# Designing a minibinder for a metallo-beta-lactamase domain protein

The target is a metallo-beta-lactamase domain-containing protein from a Spirochaetaceae bacterium.

Target sequence: MIYVYTNRESGTNSYLLGSPSSDAAIMIDPGSFDGAVLRCIEDNGRHVSHILVTRPRAFHIDGIRTIKRIYDAQIIAPCRSLLSYDCTLIGDNQSLELDGFEVKTIAMPDHTRDSVVYVVDGMLFAGEVMSAGLVDVSASPYGRALLIETIRKTILTLPPDTVIFSSFGPPSTVGVERALSPDCLLAPPAAPP

Starting binder: MFKLKNFSAEEIFDKALEIIKKYPKSHNFTMLEQFVLGVILAKGGEEDEILDDLDEEEIERIKKYGELFLKFPEDYAKVFDIIVDSIIEEYK

Predicted complex (target, then binder):
């Protein structure tokens, strides 16, 4: 089960994955948490066992306090603490088994950012790293070039039917991102006059 | 598992609309609602009931989803299968 919801104020996507083998659920980048999401979890007889954070931004983490008041969820993140909660620190090229999910991590080597991408059962959760036809705009040309190289080597080499879920905008696939051309992925939005 | 790859875009749209009517309302905008609205907008249509709460940037992002579906229908049928199939199984 996958439930995808977008916070209308921030425009960011959050993800809920239901375990295929238990009543556990994993949340990814829960920037909000409301009664509809709670009903989706509870009406399906589930509970939140883990929270995965791609990057510790307000629009990825602002739902965590509410979740932690309801569930004893373990927070997995590229940092040691969030909102005064302890986190399980995660880095590059790790493999985890979480409630029937196999989770793999890819660190995004932008030295100005603490970002991780999660690969879960043929689904990739890219956070801010990329969205459909766009790559994150780095503060430095070196950081952007390194990010693009990492995307080409670690993400775009995955099976073409790998679904890419991002913090902003619609989902994509590895196949679509290859077809949209690396030039489209490299071009930043034009600055307004 | 429900497979949508052999359906026309209109059949997928009608199924998605049917599913939206059965599931609870949210202050957040679900991916299925974005899919339906994106397809409408990419075809030049309007859906005033949904559009009333969206700003211009949000509308353009959602429209891009519909445009990507129309350009890559087989890839987006697979994406839609994952989302819809999961919802149907949970809300039988």
């Amino acid at each position: 089960m996958i439930y995808v919801y977008t916070n209308r104020e921030s425009g960011t996507n959050s993800y809920l994955l239901g375990s295929p083998s238990s009543d556990a659920a994993i949340m990814i980048d829960p920037g909000s948490f409301d009664g509809a999401v709670l009903r989706c979890i509870e009406d399906n007889g589930r509970h939140v066992s883990h929270i995965l954070v791609t990057r510790p931004r307000a629009f990825h983490i602002d739902g965590i306090r509410t979740i932690k008041r309801i569930y004893d969820a373990q927070i997995i993140a590229p940092c040691r603490s969030l909102l005064s909660y302890d986190c399980t620190l995660i880095g590059d090229n790790q493999s985890l088994e979480l409630d029937g999910f196999e989770v793999k991590t890819i660190a995004m080597p932008d030295h100005t950012r603490d970002s991780v991408v999660y690969v879960v059962d043929g689904m990739l959760f890219a956070g801010e790293v990329m969205s459909a036809g766009l790559v994150d705009v780095s503060a430095s040309p070196y950081g952007r070039a390194l990010l693009i190289e990492t995307i080409r080597k670690t993400i775009l080499t995955l099976p073409p039917d790998t679904v890419i879920f991002s913090s902003f905008g619609p989902p994509s696939t590895v196949g679509v991102e290859r077809a949209l051309s690396p030039d489209c992925l490299l071009a930043p939005p034009a600055a307004p006059p | 598992m429900f497979k949508l790859k052999n359906f026309s875009a209109e059949e997928i749209f009608d199924k998605a609309l049917e599913i939206i009517k059965k599931y609870p309302k949210s202050h957040n905008f679900t991916m299925l609602e974005q899919f339906v609205l994106g397809v409408i907008l990419a075809k030049g249509g309007e859906e005033d009931e949904i559009l009333d709460d969206l700003d211009e940037e949000e509308i353009e992002r959602i429209k891009k989803y519909g445009e990507l579906f129309l350009k890559f229908p087989e890839d987006y049928a697979k994406v839609f299968d994952i989302i819809v199939d999961s919802i149907i199984e949970e809300y039988k």

All structures and outcomes here are computed, not measured, and real binding may differ.

## Helix 5 and the surrounding surface

The first candidate is V79A, in the binder's helix 5, where Val79 packs against target Val163 and Pro171. Scored against the target, it shows a predicted loss in affinity. The complex no longer settles into a reliable pose, probably because alanine is too small to cover this nonpolar patch.

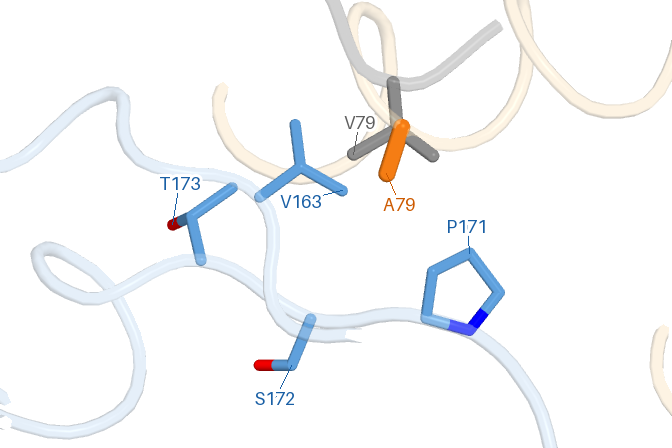
V79A beside target Val163, Pro171, Ser172 and Thr173, with the old side chain gray, the new one orange and target residues blue. The close-ups each come from a single predicted structure, whose polar contacts are dashed; the text counts only contacts that most of the models share.

Next, N28R changes a loop residue that grazes target Tyr5, and K64R a helix 4 residue that brushes target Ala132 and Gly133. Under this pair, the interface is expected to become weaker. No dependable pose emerges, so we cannot tell which arginine is poorly tolerated.

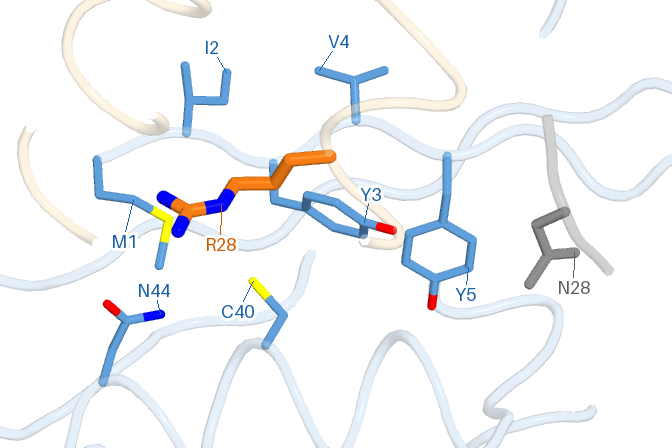
N28R laid onto the earlier pose, near target Tyr3, Val4, Tyr5 and Asn44.

Y91H alters the end of helix 5, where Tyr91 has no lasting contact with the target. It makes predicted binding essentially no different. Histidine stays out of the interface too.

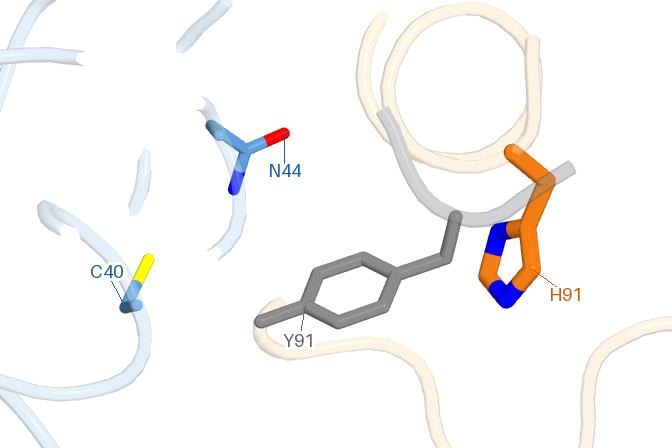
Y91H with target Cys40 and Asn44.

D53E lengthens a helix 3 aspartate that also lacks steady contact. The modelled affinity is about unchanged. Glutamate keeps the charge and finds no partner either.

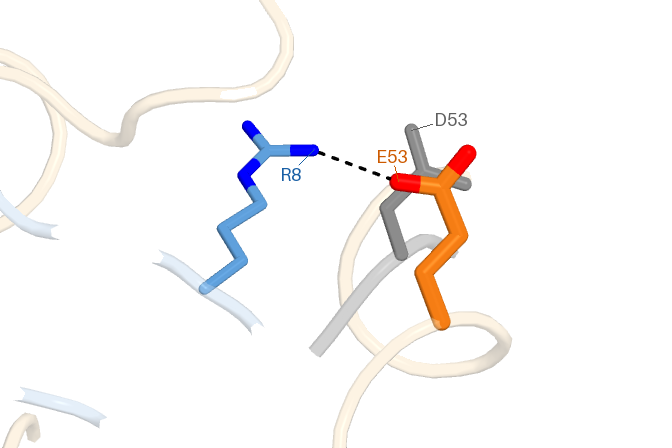
D53E with target Arg8.

I82W and E90Q both fall in helix 5, where Ile82 rests on target Val163 and Glu90 just reaches target Asn44. The computed interface becomes weaker, and the binder's placement is now uncertain. Tryptophan may crowd the Val163 patch, but the lost charge could also matter. The starting binder remains the best design so far.

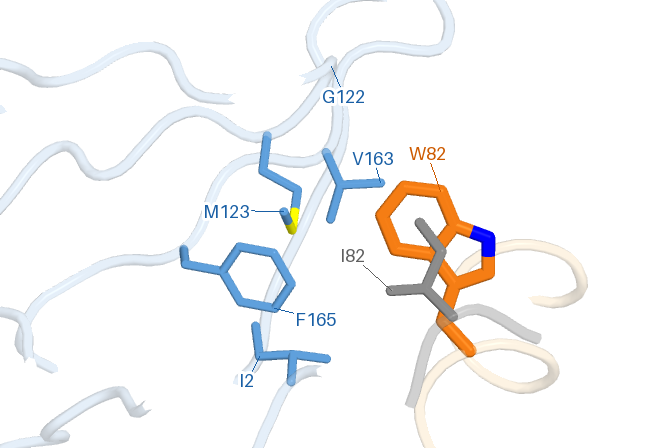
I82W among target Ile2, Met123, Val163 and Phe165.

## The loop between helices 1 and 2

I19K replaces a helix 1 residue with no steady target contact, while N28K replaces the asparagine grazing target Tyr5. Together they make predicted binding stronger, and both are carried forward.

The binder shifts. Lys28 packs against target Arg8 and Gly11 and hydrogen-bonds to Arg8 through its backbone. Binder Tyr23 and His27 also gather around Arg8, and Met31 gains target Pro170, although Asp75 loses its hydrogen bond to target Thr173. Lys19 lies close to Arg8, an unfavorable pairing of like charges. The new grip on this target loop plausibly outweighs those costs, but neither mutation can be credited alone.

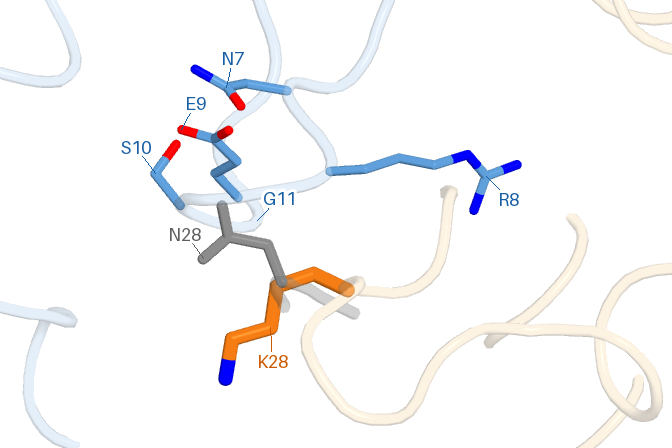
N28K by target Arg8, Glu9, Ser10 and Gly11, with the old binder laid onto the new pose.

K28E reverses the charge of that lysine on target Arg8, and V79K puts a charge where valine now touches target Pro171. Against the best design so far, the candidate shows a predicted loss in affinity. Glu28 keeps the backbone bonds to Arg8, and Lys79 spreads over target Val163, Pro171, Ser172 and Thr173, but binder Tyr76 loses its hydrogen bond to the Pro171 backbone. That loss, and a charge on a largely nonpolar patch, are plausible causes, though Glu28 may contribute.

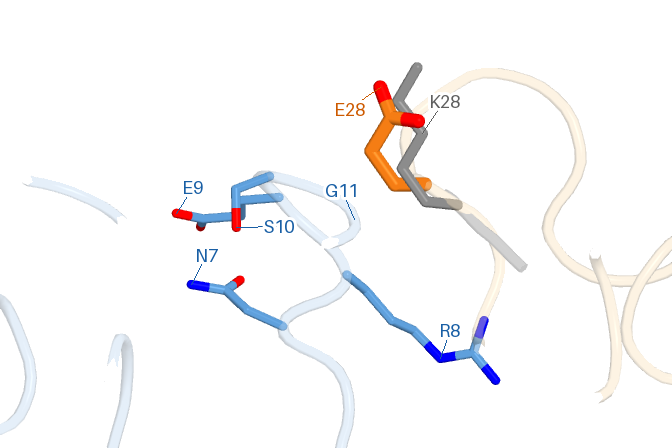
K28E along the target segment from Asn7 to Gly11.

S26A changes a serine that skims target Arg8, and K28L again replaces the lysine bonded to it. The interface is expected to weaken. Ala26 still skims Arg8, but Leu28 loses steady contact, and binder Tyr76 again gives up its bond to target Pro171. Binder Ile83 also trades target Phe165 for Pro171. The lost backbone bonds are a likely cost.

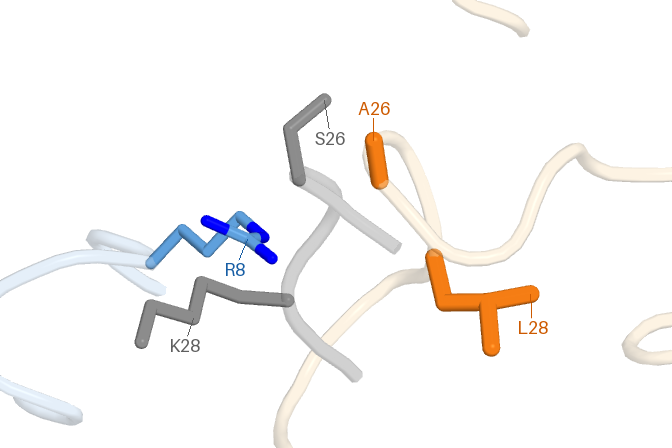
K28L and S26A near target Arg8, with the old binder laid onto the new pose.

## The face over target Pro170 and Pro171

M31Y replaces a helix 2 methionine lying on target Val4, Asn13, Tyr15, Pro170 and Pro171, while V79I enlarges the valine on Pro171. The pair makes modelled binding stronger and joins the best design so far.

Tyr31 keeps most of methionine's partners, exchanging Tyr15 for Gly169, and Ile79 extends to target Ser172 and Thr173. Aromatic rings pack well against proline, and isoleucine adds reach without charge, which would fit the poorer showing of alanine and lysine here. Either mutation, or both, could supply the gain.

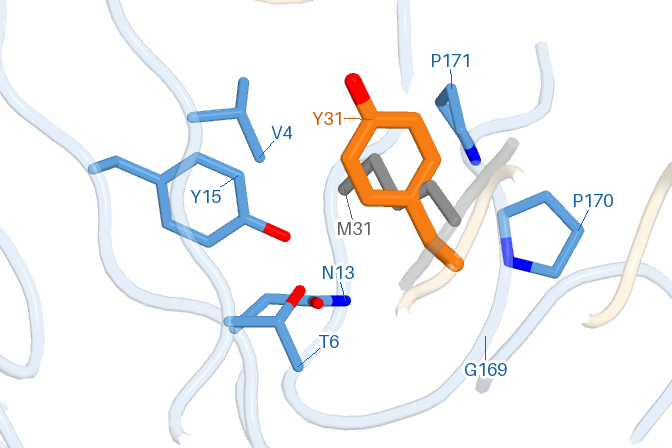
M31Y among target Val4, Asn13, Tyr15, Gly169, Pro170 and Pro171.

E57N changes a helix 4 glutamate touching target Pro189. With it, Y76I replaces the helix 5 tyrosine that packs on target Pro171 and hydrogen-bonds to its backbone. The predicted loss in affinity is large. Neither new residue holds a steady contact. Tyr76 is the likelier cause, since isoleucine has neither its reach nor its hydroxyl, but the two effects are not separated.

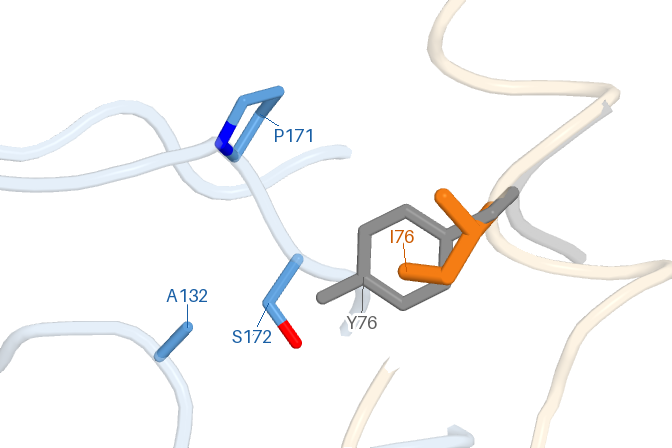
Y76I with target Ala132, Pro171 and Ser172.

## The end of helix 5

E89K reverses the charge of a glutamate resting on target Tyr3. The interface is predicted to be neither stronger nor weaker, and the mutation is not kept. Lys89 merely grazes target Cys40, suggesting that the Tyr3 contact contributes little.

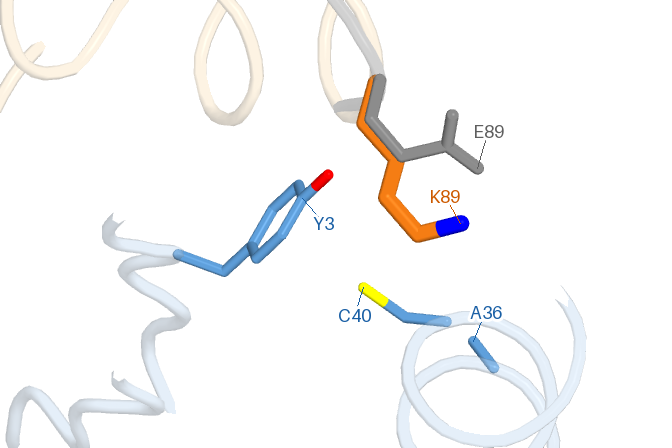
E89K near target Tyr3, Ala36 and Cys40.

Next come S86W and E90Q. Ser86 packs on target Tyr3 and Val4 and hydrogen-bonds to the backbone of Ile2 and Val4, while Glu90 by now forms a salt bridge with target Arg8. The pair makes predicted binding weaker.

The binder moves, with Trp86 lying across target Val4, Asn13 and Gly169 to Pro171, and Gln90 only brushing target Thr6. Serine's hydrogen bonds, the salt bridge and binder Lys28's bonds to Arg8 are all gone. The new packing apparently cannot repay those polar contacts.

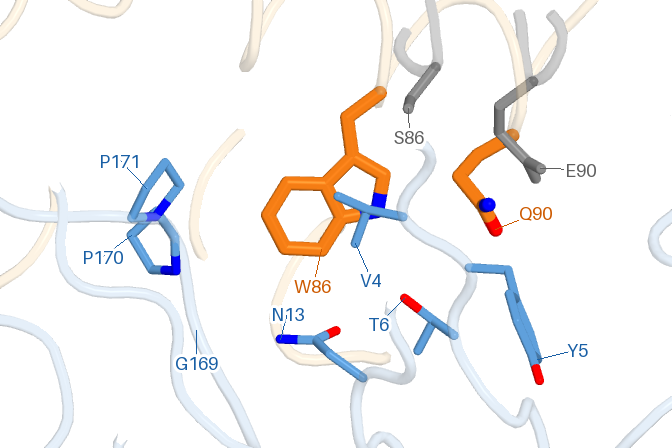
S86W and E90Q with target Val4, Thr6, Asn13, Pro170 and Pro171.

## The flanks of the interface

E33Y removes a helix 2 salt bridge to target Arg8, and D75M replaces a helix 5 aspartate packed against target Val176. The candidate shows a large drop in computed affinity, with no trustworthy pose. Losing an acidic partner for Arg8 is a reasonable suspect, although methionine may share the blame.

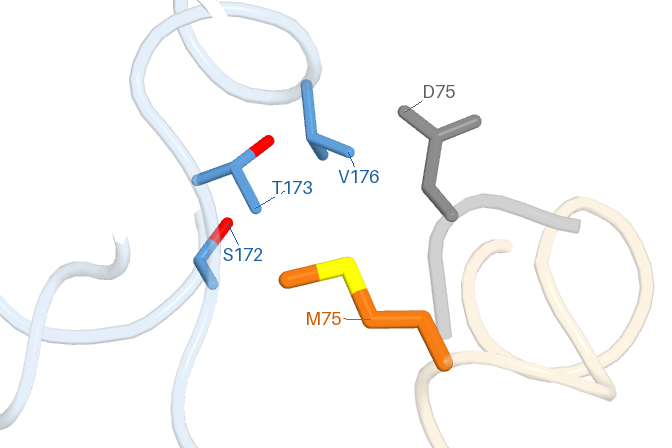
D75M laid onto the earlier pose, near target Ser172, Thr173 and Val176.

L68I alters a helix 4 leucine packed on target Ala132 and Leu180. The interface is expected to become stronger, and the mutation is kept. Ile68 touches the same residues, so the contacts do not explain the gain. Its different branching may simply fit this hydrophobic surface better.

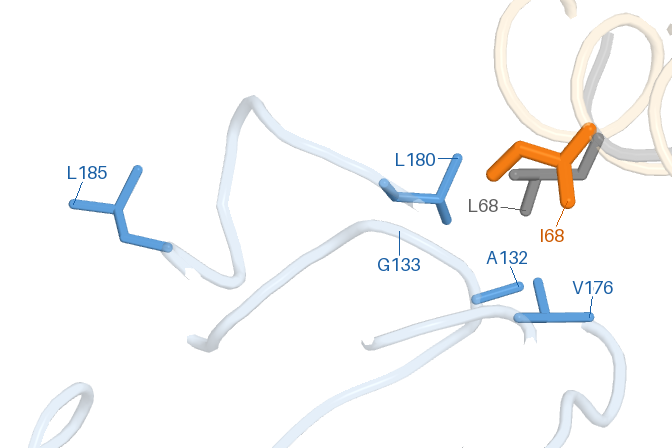
L68I among target Ala132, Gly133, Val176, Leu180 and Leu185.

E46L changes a loop glutamate with no steady target contact. It makes modelled binding weaker. Leu46 stays off the target too, yet the pose shifts: binder Tyr31 gains target Phe168 and Asp75 bonds to target Thr173, while Lys28 loses its packing and its backbone-to-backbone bond with target Arg8. How this distant mutation moves the binder is unclear.

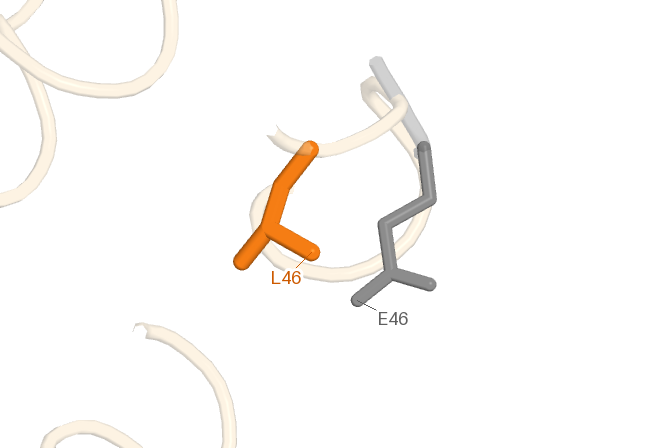
E46L, with the old binder laid onto the new pose and no target residue near enough to draw.

## What the target wants

The best design overall carries I19K, N28K, M31Y, L68I and V79I. It is predicted to bind far better than the starting binder, and its interface is modelled with confidence.

Final binder: MFKLKNFSAEEIFDKALEKIKKYPKSHKFTYLEQFVLGVILAKGGEEDEILDDLDEEEIERIKKYGEIFLKFPEDYAKIFDIIVDSIIEEYK

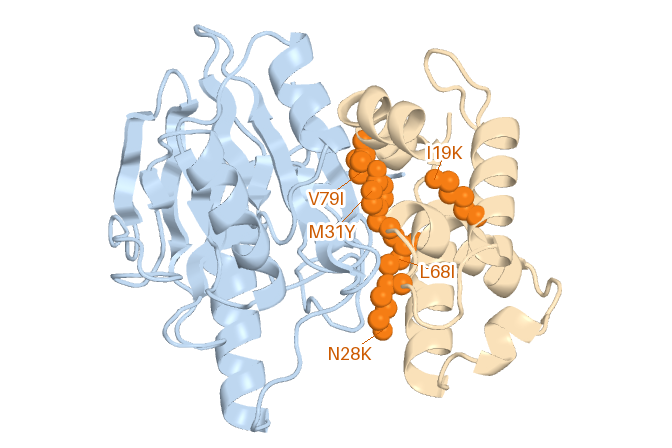
The final complex, with the target pale blue, the binder pale orange and the mutated side chains as orange spheres.

The predictions favor a nonpolar center with polar anchors around it. Over target Val4, Val163, Phe165, Pro170 and Pro171, the binder does best with an aromatic Tyr31 and branched aliphatic residues such as Ile79 and Ile83. Alongside them, Tyr76 supplies a ring and a hydrogen bond to the Pro171 backbone. Binder Ile68 and Phe72 provide hydrophobic cover for the patch formed by target Ala132, Val176, Ala179 and Leu180, while Lys64 and Tyr65 bond to target Gly133 and Ser131, respectively.

Target Arg8 is the main polar anchor. The favored arrangement surrounds it with acidic binder residues at 33 and 90, Tyr23 and the backbone of Lys28. A small, polar Ser86 ties helix 5 to the backbone of target Val4.

The models disfavor shrinking binder position 79. On the evidence of paired mutations, they also argue against a charge there, tryptophan at 82 or 86, and giving up Tyr76, Lys28 or the acids facing Arg8. Positions 53, 89 and 91 tolerate the substitutions tried, but the result at Glu46 shows that even a residue away from the target can affect predicted binding.